Our target was the tail terminator from Nocardia.

This was its sequence: MNERILFPDIEEALVAYLVTELAAASDSAEVTTVVPDPRPARWVRVRRDDRRRRMDREDDQGSRGPRLILDRPRVVFECYADGGAAADLAALVRAILAGASPGYIGTVWCDFIDDAGVVSEIDPATSEPRQVITADLCVRGTVLA

And this was the 63-residue minibinder we started from: DPMIRLLRRKLENIERLIEHNRRHGFRHGFFFFTKEGFNLDTEEGQQAYRRYLQRLLRRRLAA

Here is the predicted structure of the unmutated complex.
């Protein structure tokens, strides 16, 4: 068997997961990592915080046990919806995230998600209101098939 | 029923994790415990969590 261990691309995994779970909840919101053009009326942008969060995790300490691979991404979910509905969308996204761990997000095992809450913001590029969820995840590497 | 869907997904997920660890060896975390107290860094804890989820699903289906 040729084993390869992939560090998670958590943004892509979360996009696919949210697409599936929003559809299961009969919600039409689009999910992206980039800003779409044109912007949809209802959508969630998923982005990993580029700050150096890796200093709080032990995966560069991979010698704690055989093949320890652990990542602790901070992920931001920017929720947009017309007519003040962004808060309802954010609440739904938070409920979906609360059910995601422990478990797989796509091929990525997630031990926990620590949801820091929701902040109301104004998008500086468009002046659109948005609801922003920040979550700290603990995820494991996967073996590629 | 959304809870049945969730429990079935969680069962599939924990079974995948157990199988993954059996085939490829354990990956140690940092002694993560679910809020119910199951240690998912050990097969014993993973199996206990799987049995717990099975029990929850059976109760939900019987309701």
């Amino acid at each position: 068997m040729n084993e390869r261990i992939l560090f998670p691309d958590i943004e892509e995994a979360l996009v696919a997961y949210l697409v599936t779970e929003l559809a299961a909840a009969s919600d039409s919101a689009e999910v992206t990592t980039v800003v779409p053009d044109p912007r949809p009326a209802r959508w969630v942008r998923v982005r990993r915080d580029d700050r150096r969060r890796r200093m709080d995790r032990e995966d560069d300490q991979g010698s704690r046990g055989p093949r320890l691979i652990l990542d602790r991404p901070r992920v931001v979910f920017e929720c947009y919806a017309d007519g003040g509905a962004a808060a309802d969308l954010a609440a739904l996204v938070r409920a979906i995230l609360a059910g995601a761990s422990p478990g797989y997000i796509g091929t990525v095992w997630c031990d926990f998600i620590d949801d820091a809450g929701v902040v109301s913001e104004i998008d500086p590029a468009t002046s659109e209101p948005r609801q922003v969820i920040t979550a700290d995840l603990c995820v494991r590497g996967t073996v590629l098939a | 029923d959304p809870m049945i869907r969730l429990l079935r997904r969680k069962l599939e997920n924990i079974e995948r994790l157990i199988e993954h660890n059996r085939r490829h060896g354990f990956r140690h975390g940092f002694f993560f415990f679910t809020k119910e107290g199951f240690n998912l860094d050990t097969e014993e804890g993973q199996q206990a969590y799987r049995r717990y989820l099975q029990r929850l699903l059976r109760r939900r289906l019987a309701a």

Nobody measured binding here, so every structure and outcome you will meet is a computer prediction.

The first design carried the binder swap His28→Asp, which, per the model, probably did not alter affinity for the target. His28 sat in a loop and only grazed the target's Pro66 and Leu68. The aspartate was similarly peripheral, brushing target residues Gly65, Arg67 and Leu68. Elsewhere, the binder's Phe32 picked up contacts with the target's Leu70 and Cys138, to no net benefit. The starting binder remained the parent sequence, meaning the best so far and the basis for the next swap.

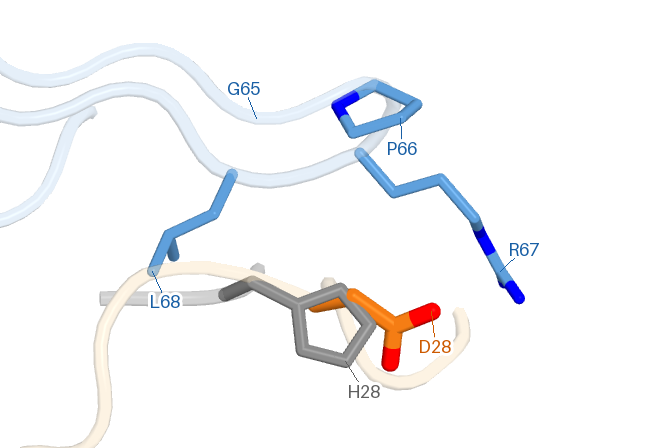
His28→Asp is shown with the old side chain in gray, the new one in orange, and target residues Gly65, Pro66, Arg67 and Leu68 in blue. Each close-up shows one of several predicted models, with close polar atoms joined by dashes; only those that persist from model to model count as bonds in the text.

With Arg23→Gln, the binder's predicted hold on the target was essentially unchanged. This position lay in the first helix, and neither arginine nor glutamine made lasting contact with the target, which probably explains why removing the charge mattered so little. The swap was not kept.

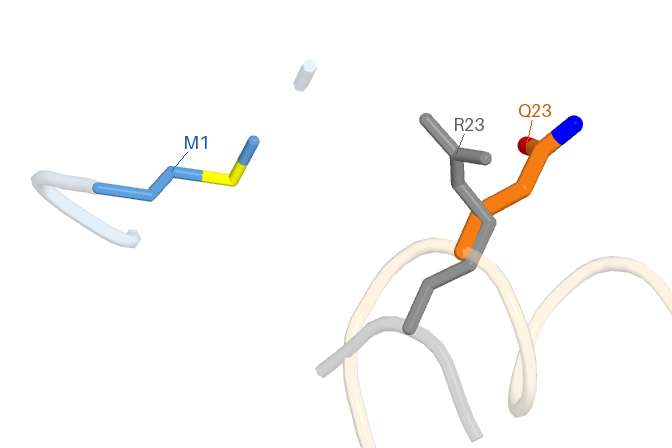
Here is Arg23→Gln, drawn with the target's Met1.

Next came Asn13→His together with Phe32→Tyr, and against the parent sequence the pair was predicted to be worse. In the first helix, His13 lay against the target's Gly103 and Tyr104, as the asparagine had, and added a hydrogen bond to the Tyr104 backbone. In the loop, Tyr32 kept the phenylalanine's contacts with target residues Asp111 and Phe112 and also reached Leu70 and Cys138.

But the binder shifted. Its Arg9 no longer rested against the target's Tyr17, and its His24 left the target's Val143. Local gains may have been paid for elsewhere, though we cannot say which swap was responsible. Both were dropped.

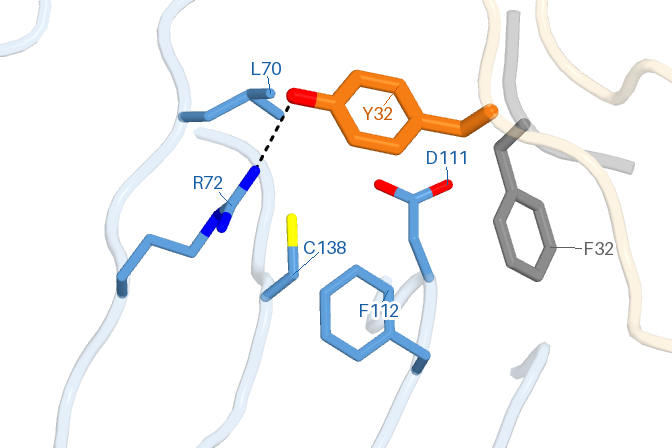
This view shows Phe32→Tyr with target residues Leu70, Arg72, Asp111, Phe112 and Cys138.

When introduced into this binder, Leu40→Asn severely impaired predicted binding. Leu40, a loop residue, had nestled against the target's Pro102 while its backbone hydrogen-bonded to the target's Arg140. With asparagine, the model could not place the binder reliably, so there were no new contacts to read. A polar amide was plausibly a poor partner for the nonpolar proline ring, and the leucine stayed.

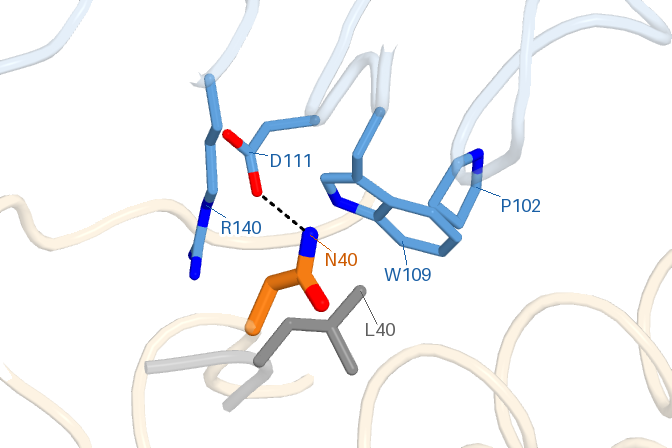
Leu40→Asn appears with target residues Pro102, Trp109, Asp111 and Arg140.

Under Leu40→Ile, the computed affinity moved sharply downward. Again, no dependable arrangement of the complex emerged. Isoleucine is about as greasy as leucine but branches closer to the backbone, so hydrophobicity alone seemed insufficient. The fit against the target's Pro102, or the conformation of the binder's loop, may have depended on leucine's shape. The parent sequence stood.

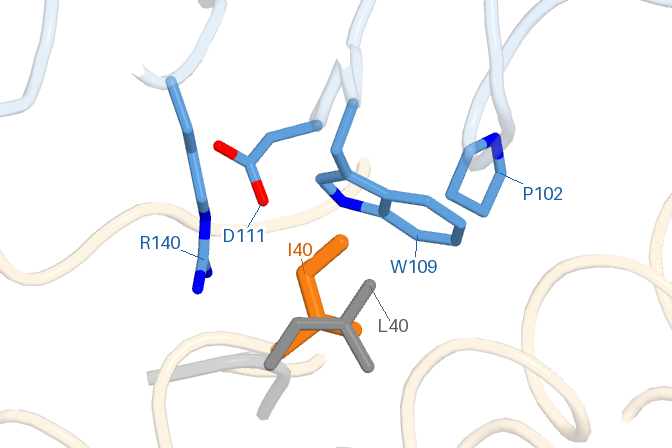
Leu40→Ile is drawn with the target's Pro102, Trp109, Asp111 and Arg140.

Per the model, Arg9→Leu probably lowered affinity a great deal. From the first helix, Arg9 had lain against the target's Tyr17, hydrogen-bonded to it, and formed a salt bridge with the target's Glu21. Leucine can offer nonpolar surface but neither polar interaction, which may be why the binder found no convincing position. Arginine was retained.

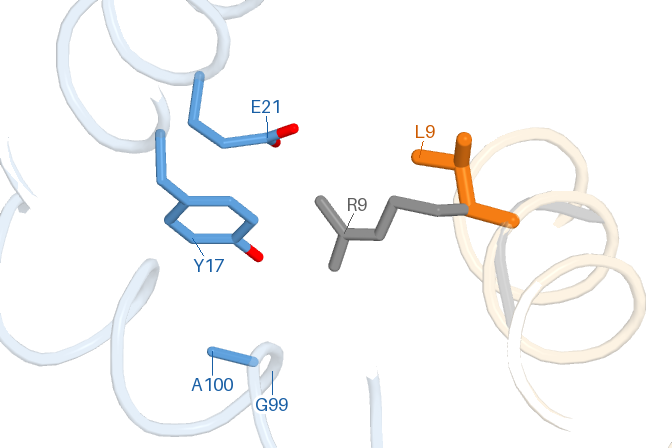
The Arg9→Leu variant is laid onto the parent's pose, with target residues Tyr17, Glu21, Gly99 and Ala100.

With Asn13→Val and Arg27→Trp together, the modelled hold loosened drastically. Asn13 had rested on the target's Gly103 and Tyr104. Arg27, in the loop, had leaned on the target's Arg67 and hydrogen-bonded to its backbone, despite their like charges. The new complex was too uncertain to interpret. Valine suits helices poorly and tryptophan is bulky, so either could have contributed, and neither went forward.

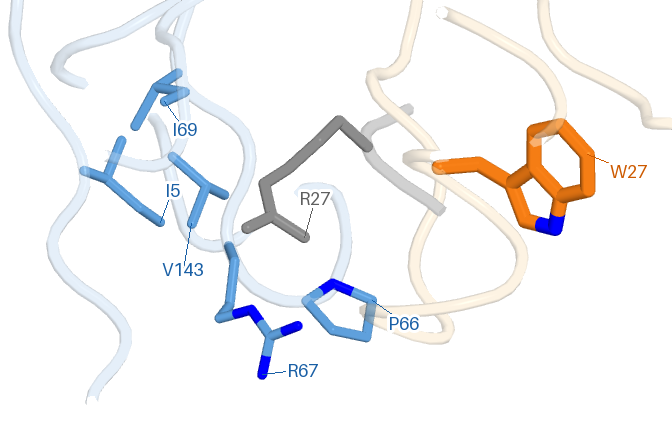
Arg27→Trp is shown with the variant laid onto the parent's pose, alongside target residues Ile5, Pro66, Arg67, Ile69 and Val143.

The next design, Tyr49→Arg, came out worse than the parent sequence in the prediction. Tyr49 had reached from the second helix to press against the target's Pro102, whereas arginine hardly met it. The binder shifted, its Lys10 losing hydrogen bonds to the backbone of target residues Ser101 and Pro102, and its Ile14 leaving the target's Trp109. Aromatic rings sit well against proline, so the tyrosine, which stayed, may have steadied the wider interface.

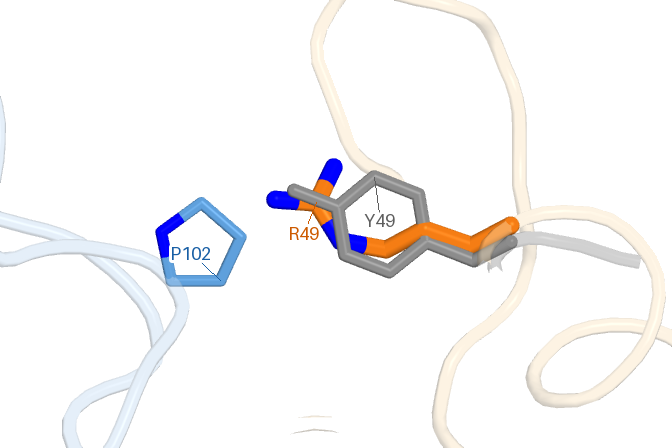
Here is Tyr49→Arg with the target's Pro102.

When introduced into the binder, Leu17→Lys improved predicted binding. Leucine at this first-helix position had contacted the target's Trp109, and lysine lay against both Trp109 and Tyr104. A long hydrocarbon stem ending in a positive charge suits aromatic neighbours, which may explain the gain. The binder's Arg5 also reached the target's Ala24, while its Ile14 drew away from Trp109 and its Leu40 lost the backbone hydrogen bond to the target's Arg140. This design became the parent sequence.

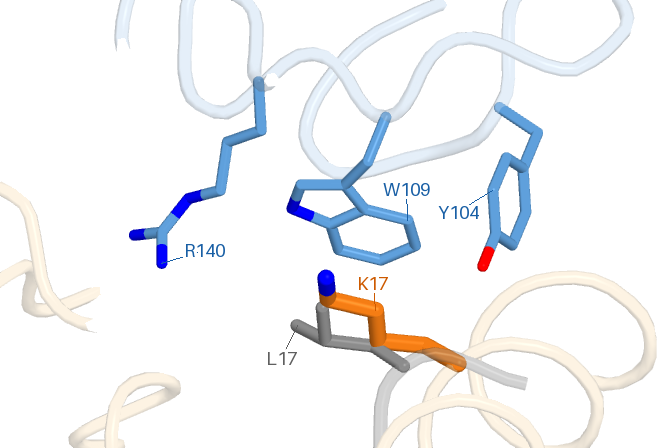
Leu17→Lys appears with target residues Tyr104, Trp109 and Arg140.

Under Arg27→Tyr, the expected affinity moved upward. In the new parent, Arg27 had formed a salt bridge with the target's Glu3 and rested against its Ile69. Tyrosine gave up the salt bridge and kept Ile69. An uncharged ring may have suited that nonpolar side chain better, although the contacts alone did not settle the reason. Tyr27 joined Lys17 in the parent sequence.

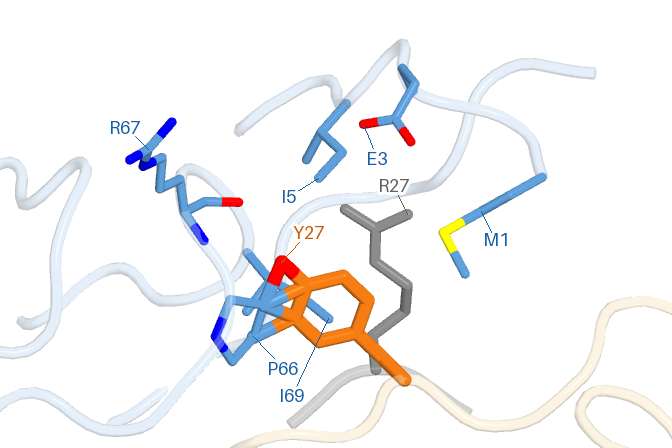
This view shows Arg27→Tyr with target residues including Glu3, Ile5, Arg67 and Ile69.

Per the model, Phe32→Leu probably reduced affinity for the target. The phenylalanine had spanned the target's Asp111 and Phe112, but the smaller leucine reached only Asp111. Losing the contact between aromatic side chains was a likely cost, and the swap was discarded.

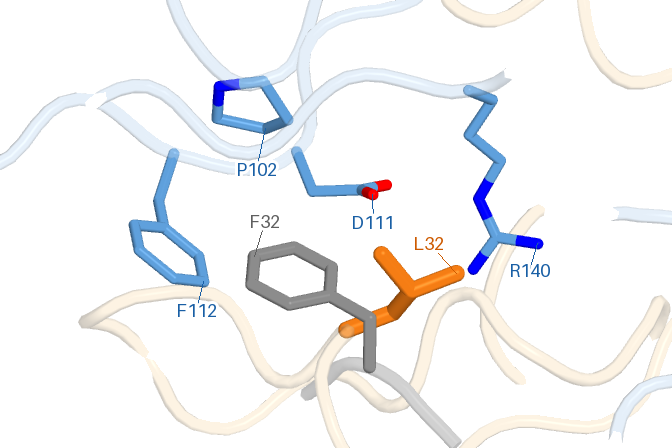
Phe32→Leu is drawn with the target's Pro102, Asp111, Phe112 and Arg140.

With Phe32→Met, the predicted hold loosened. Methionine preserved the contacts with the target's Asp111 and Phe112, and the binder's Tyr27 even gained one with the target's Leu68. Simply reaching the same neighbours was apparently not enough, and a flat, rigid ring may have fitted better than a flexible chain. Phe32 stayed.

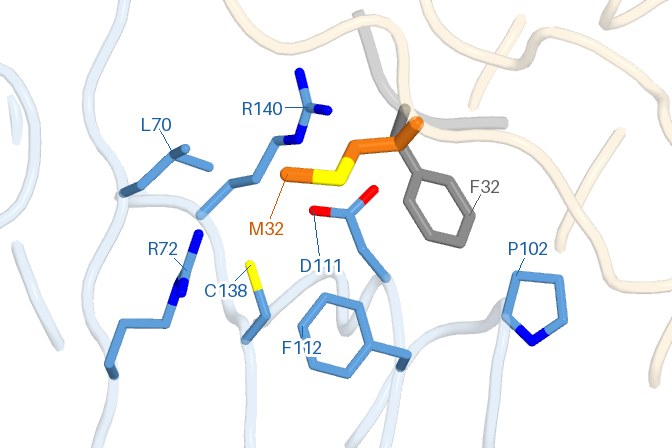
Here is Phe32→Met with target residues including Leu70, Pro102, Asp111 and Phe112.

Set against the parent sequence, Leu40→Phe was computed to be far worse. The ring still met the target's Pro102 and extended to its Trp109, while the binder's Arg5 lost touch with the target's Ala24. Those changes hardly explained so large a drop. Taken with asparagine and isoleucine, however, the result suggested a position particular about both size and shape, and leucine remained.

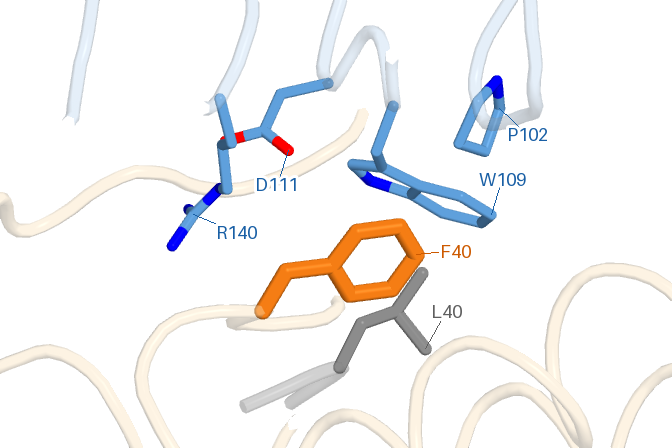
Leu40→Phe is shown with target residues Pro102, Trp109, Asp111 and Arg140.

When introduced together, Arg5→Lys and Ile14→Ala greatly impaired modelled binding. Both lay in the first helix. Arg5 had formed a salt bridge with the target's Glu21 and contacted its Ala24, whereas lysine merely skimmed Ala24. Ile14 had only brushed the target's Trp109, and alanine made no persistent contact. The binder also shifted. The lost salt bridge was a tempting explanation, but the two swaps were never separated, and both were dropped.

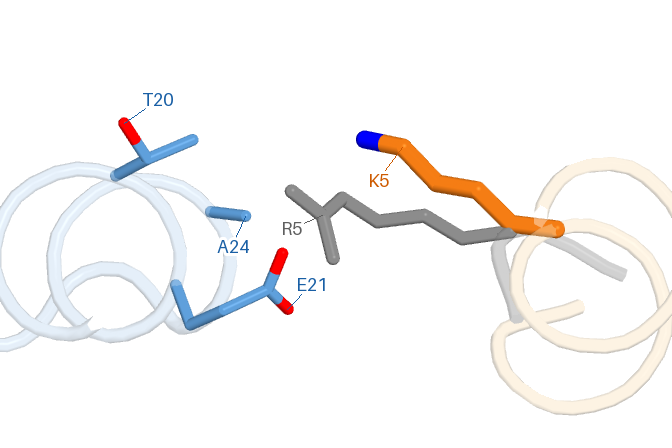
Arg5→Lys appears with the target's Thr20, Glu21 and Ala24.

Under Phe30→Lys, the predicted affinity moved downward. In the parent sequence, this loop phenylalanine had lain against the target's Leu70 and Arg140, and lysine found no stable partner. It probably gave up useful nonpolar contact, and a positive charge would be unwelcome near that arginine. The swap was not kept.

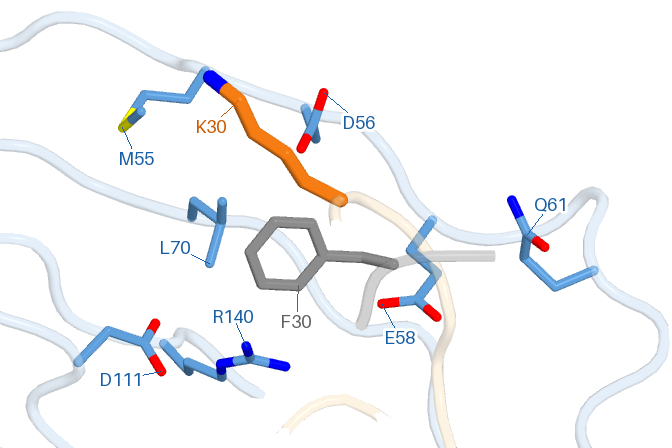
This view shows Phe30→Lys with target residues including Leu70, Asp111 and Arg140.

Per the model, His28→Asp combined with Phe30→Leu probably boosted affinity. Binder position 28 had no lasting contact before or after. At position 30, leucine exchanged the ring's contacts with target residues Leu70 and Arg140 for one with Ile69, a natural match between aliphatic side chains. That hinted at a role for the leucine, but His28→Asp had been neutral only in an earlier parent, so the credit belonged to the pair. Both entered the parent sequence.

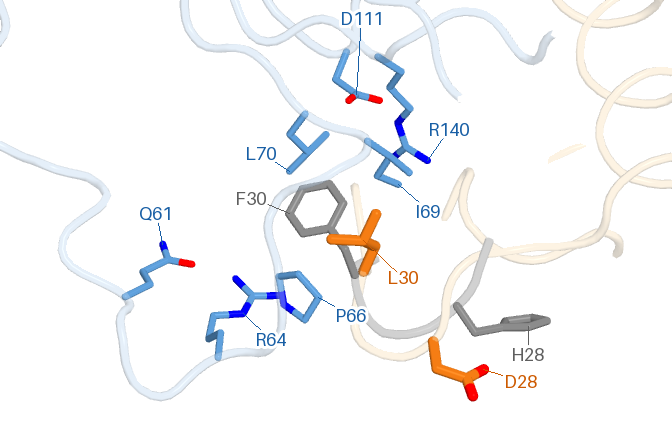
Phe30→Leu and His28→Asp are drawn with target residues including Pro66, Ile69, Leu70 and Arg140.

With Tyr27→Pro, the computed hold on the target loosened. Tyrosine had rested against the target's Ile69, and proline met its Leu68 instead. Leaving Ile69 may have been the cost, or proline's constrained backbone may have bent the loop unfavorably. Tyrosine was retained.

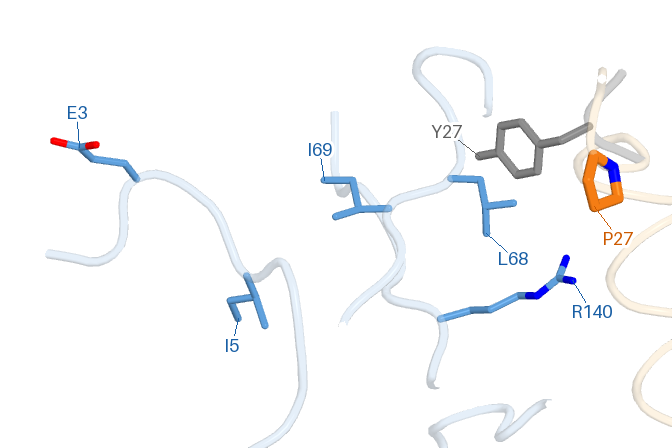
Here is Tyr27→Pro with target residues Glu3, Ile5, Leu68, Ile69 and Arg140.

So the best design overall carried Leu17→Lys, Arg27→Tyr, His28→Asp and Phe30→Leu. It was predicted to be far better than the starting binder, with a confidently modelled interface.

This was its sequence: DPMIRLLRRKLENIERKIEHNRRHGFYDGLFFFTKEGFNLDTEEGQQAYRRYLQRLLRRRLAA

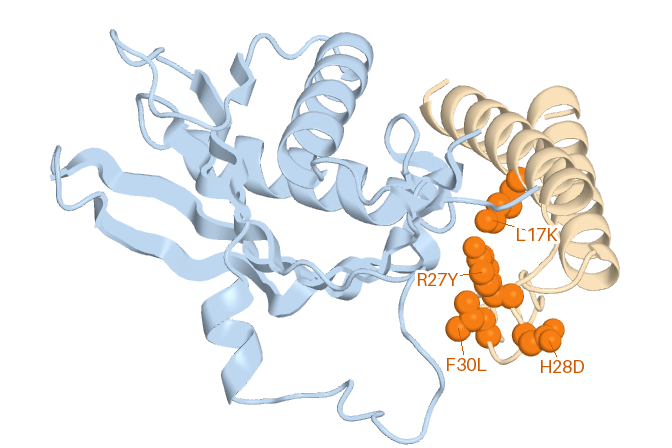
The whole final complex is shown with the target in pale blue, the binder in pale orange, and the side chains that differ from the start as orange spheres.

What, then, did the predictions favor against this target? Along the binder's first helix, they favored long, positively charged side chains that could also lie against a surface. Arg5 paired with the target's Glu21, Arg9 engaged the target's Tyr17 and Gly99 backbone, and Lys17 lay against the target's Tyr104 and Trp109. The binder's Leu6, Lys10, Asn13 and Arg16 lined the target's stretch from Gly99 to Gly106, and its loop residue Asp41 paired with the target's Arg140, though none of these was changed on its own.

Beyond that helix, the predictions favored nonpolar and aromatic side chains of particular shapes. The binder did best with Tyr27 and Leu30 on the target's Ile69, Phe32 against the target's Pro102, Asp111 and Phe112, and Leu40 and Tyr49 on that same proline.

The binder swaps to avoid were leucine at 9, proline at 27, lysine at 30, aliphatic chains at 32, arginine at 49 and every replacement tried at 40, however conservative it looked. Touching more of the target did not reliably help, and the predictions seemed to favor side chains that fitted their own patch while leaving the rest of the binder seated.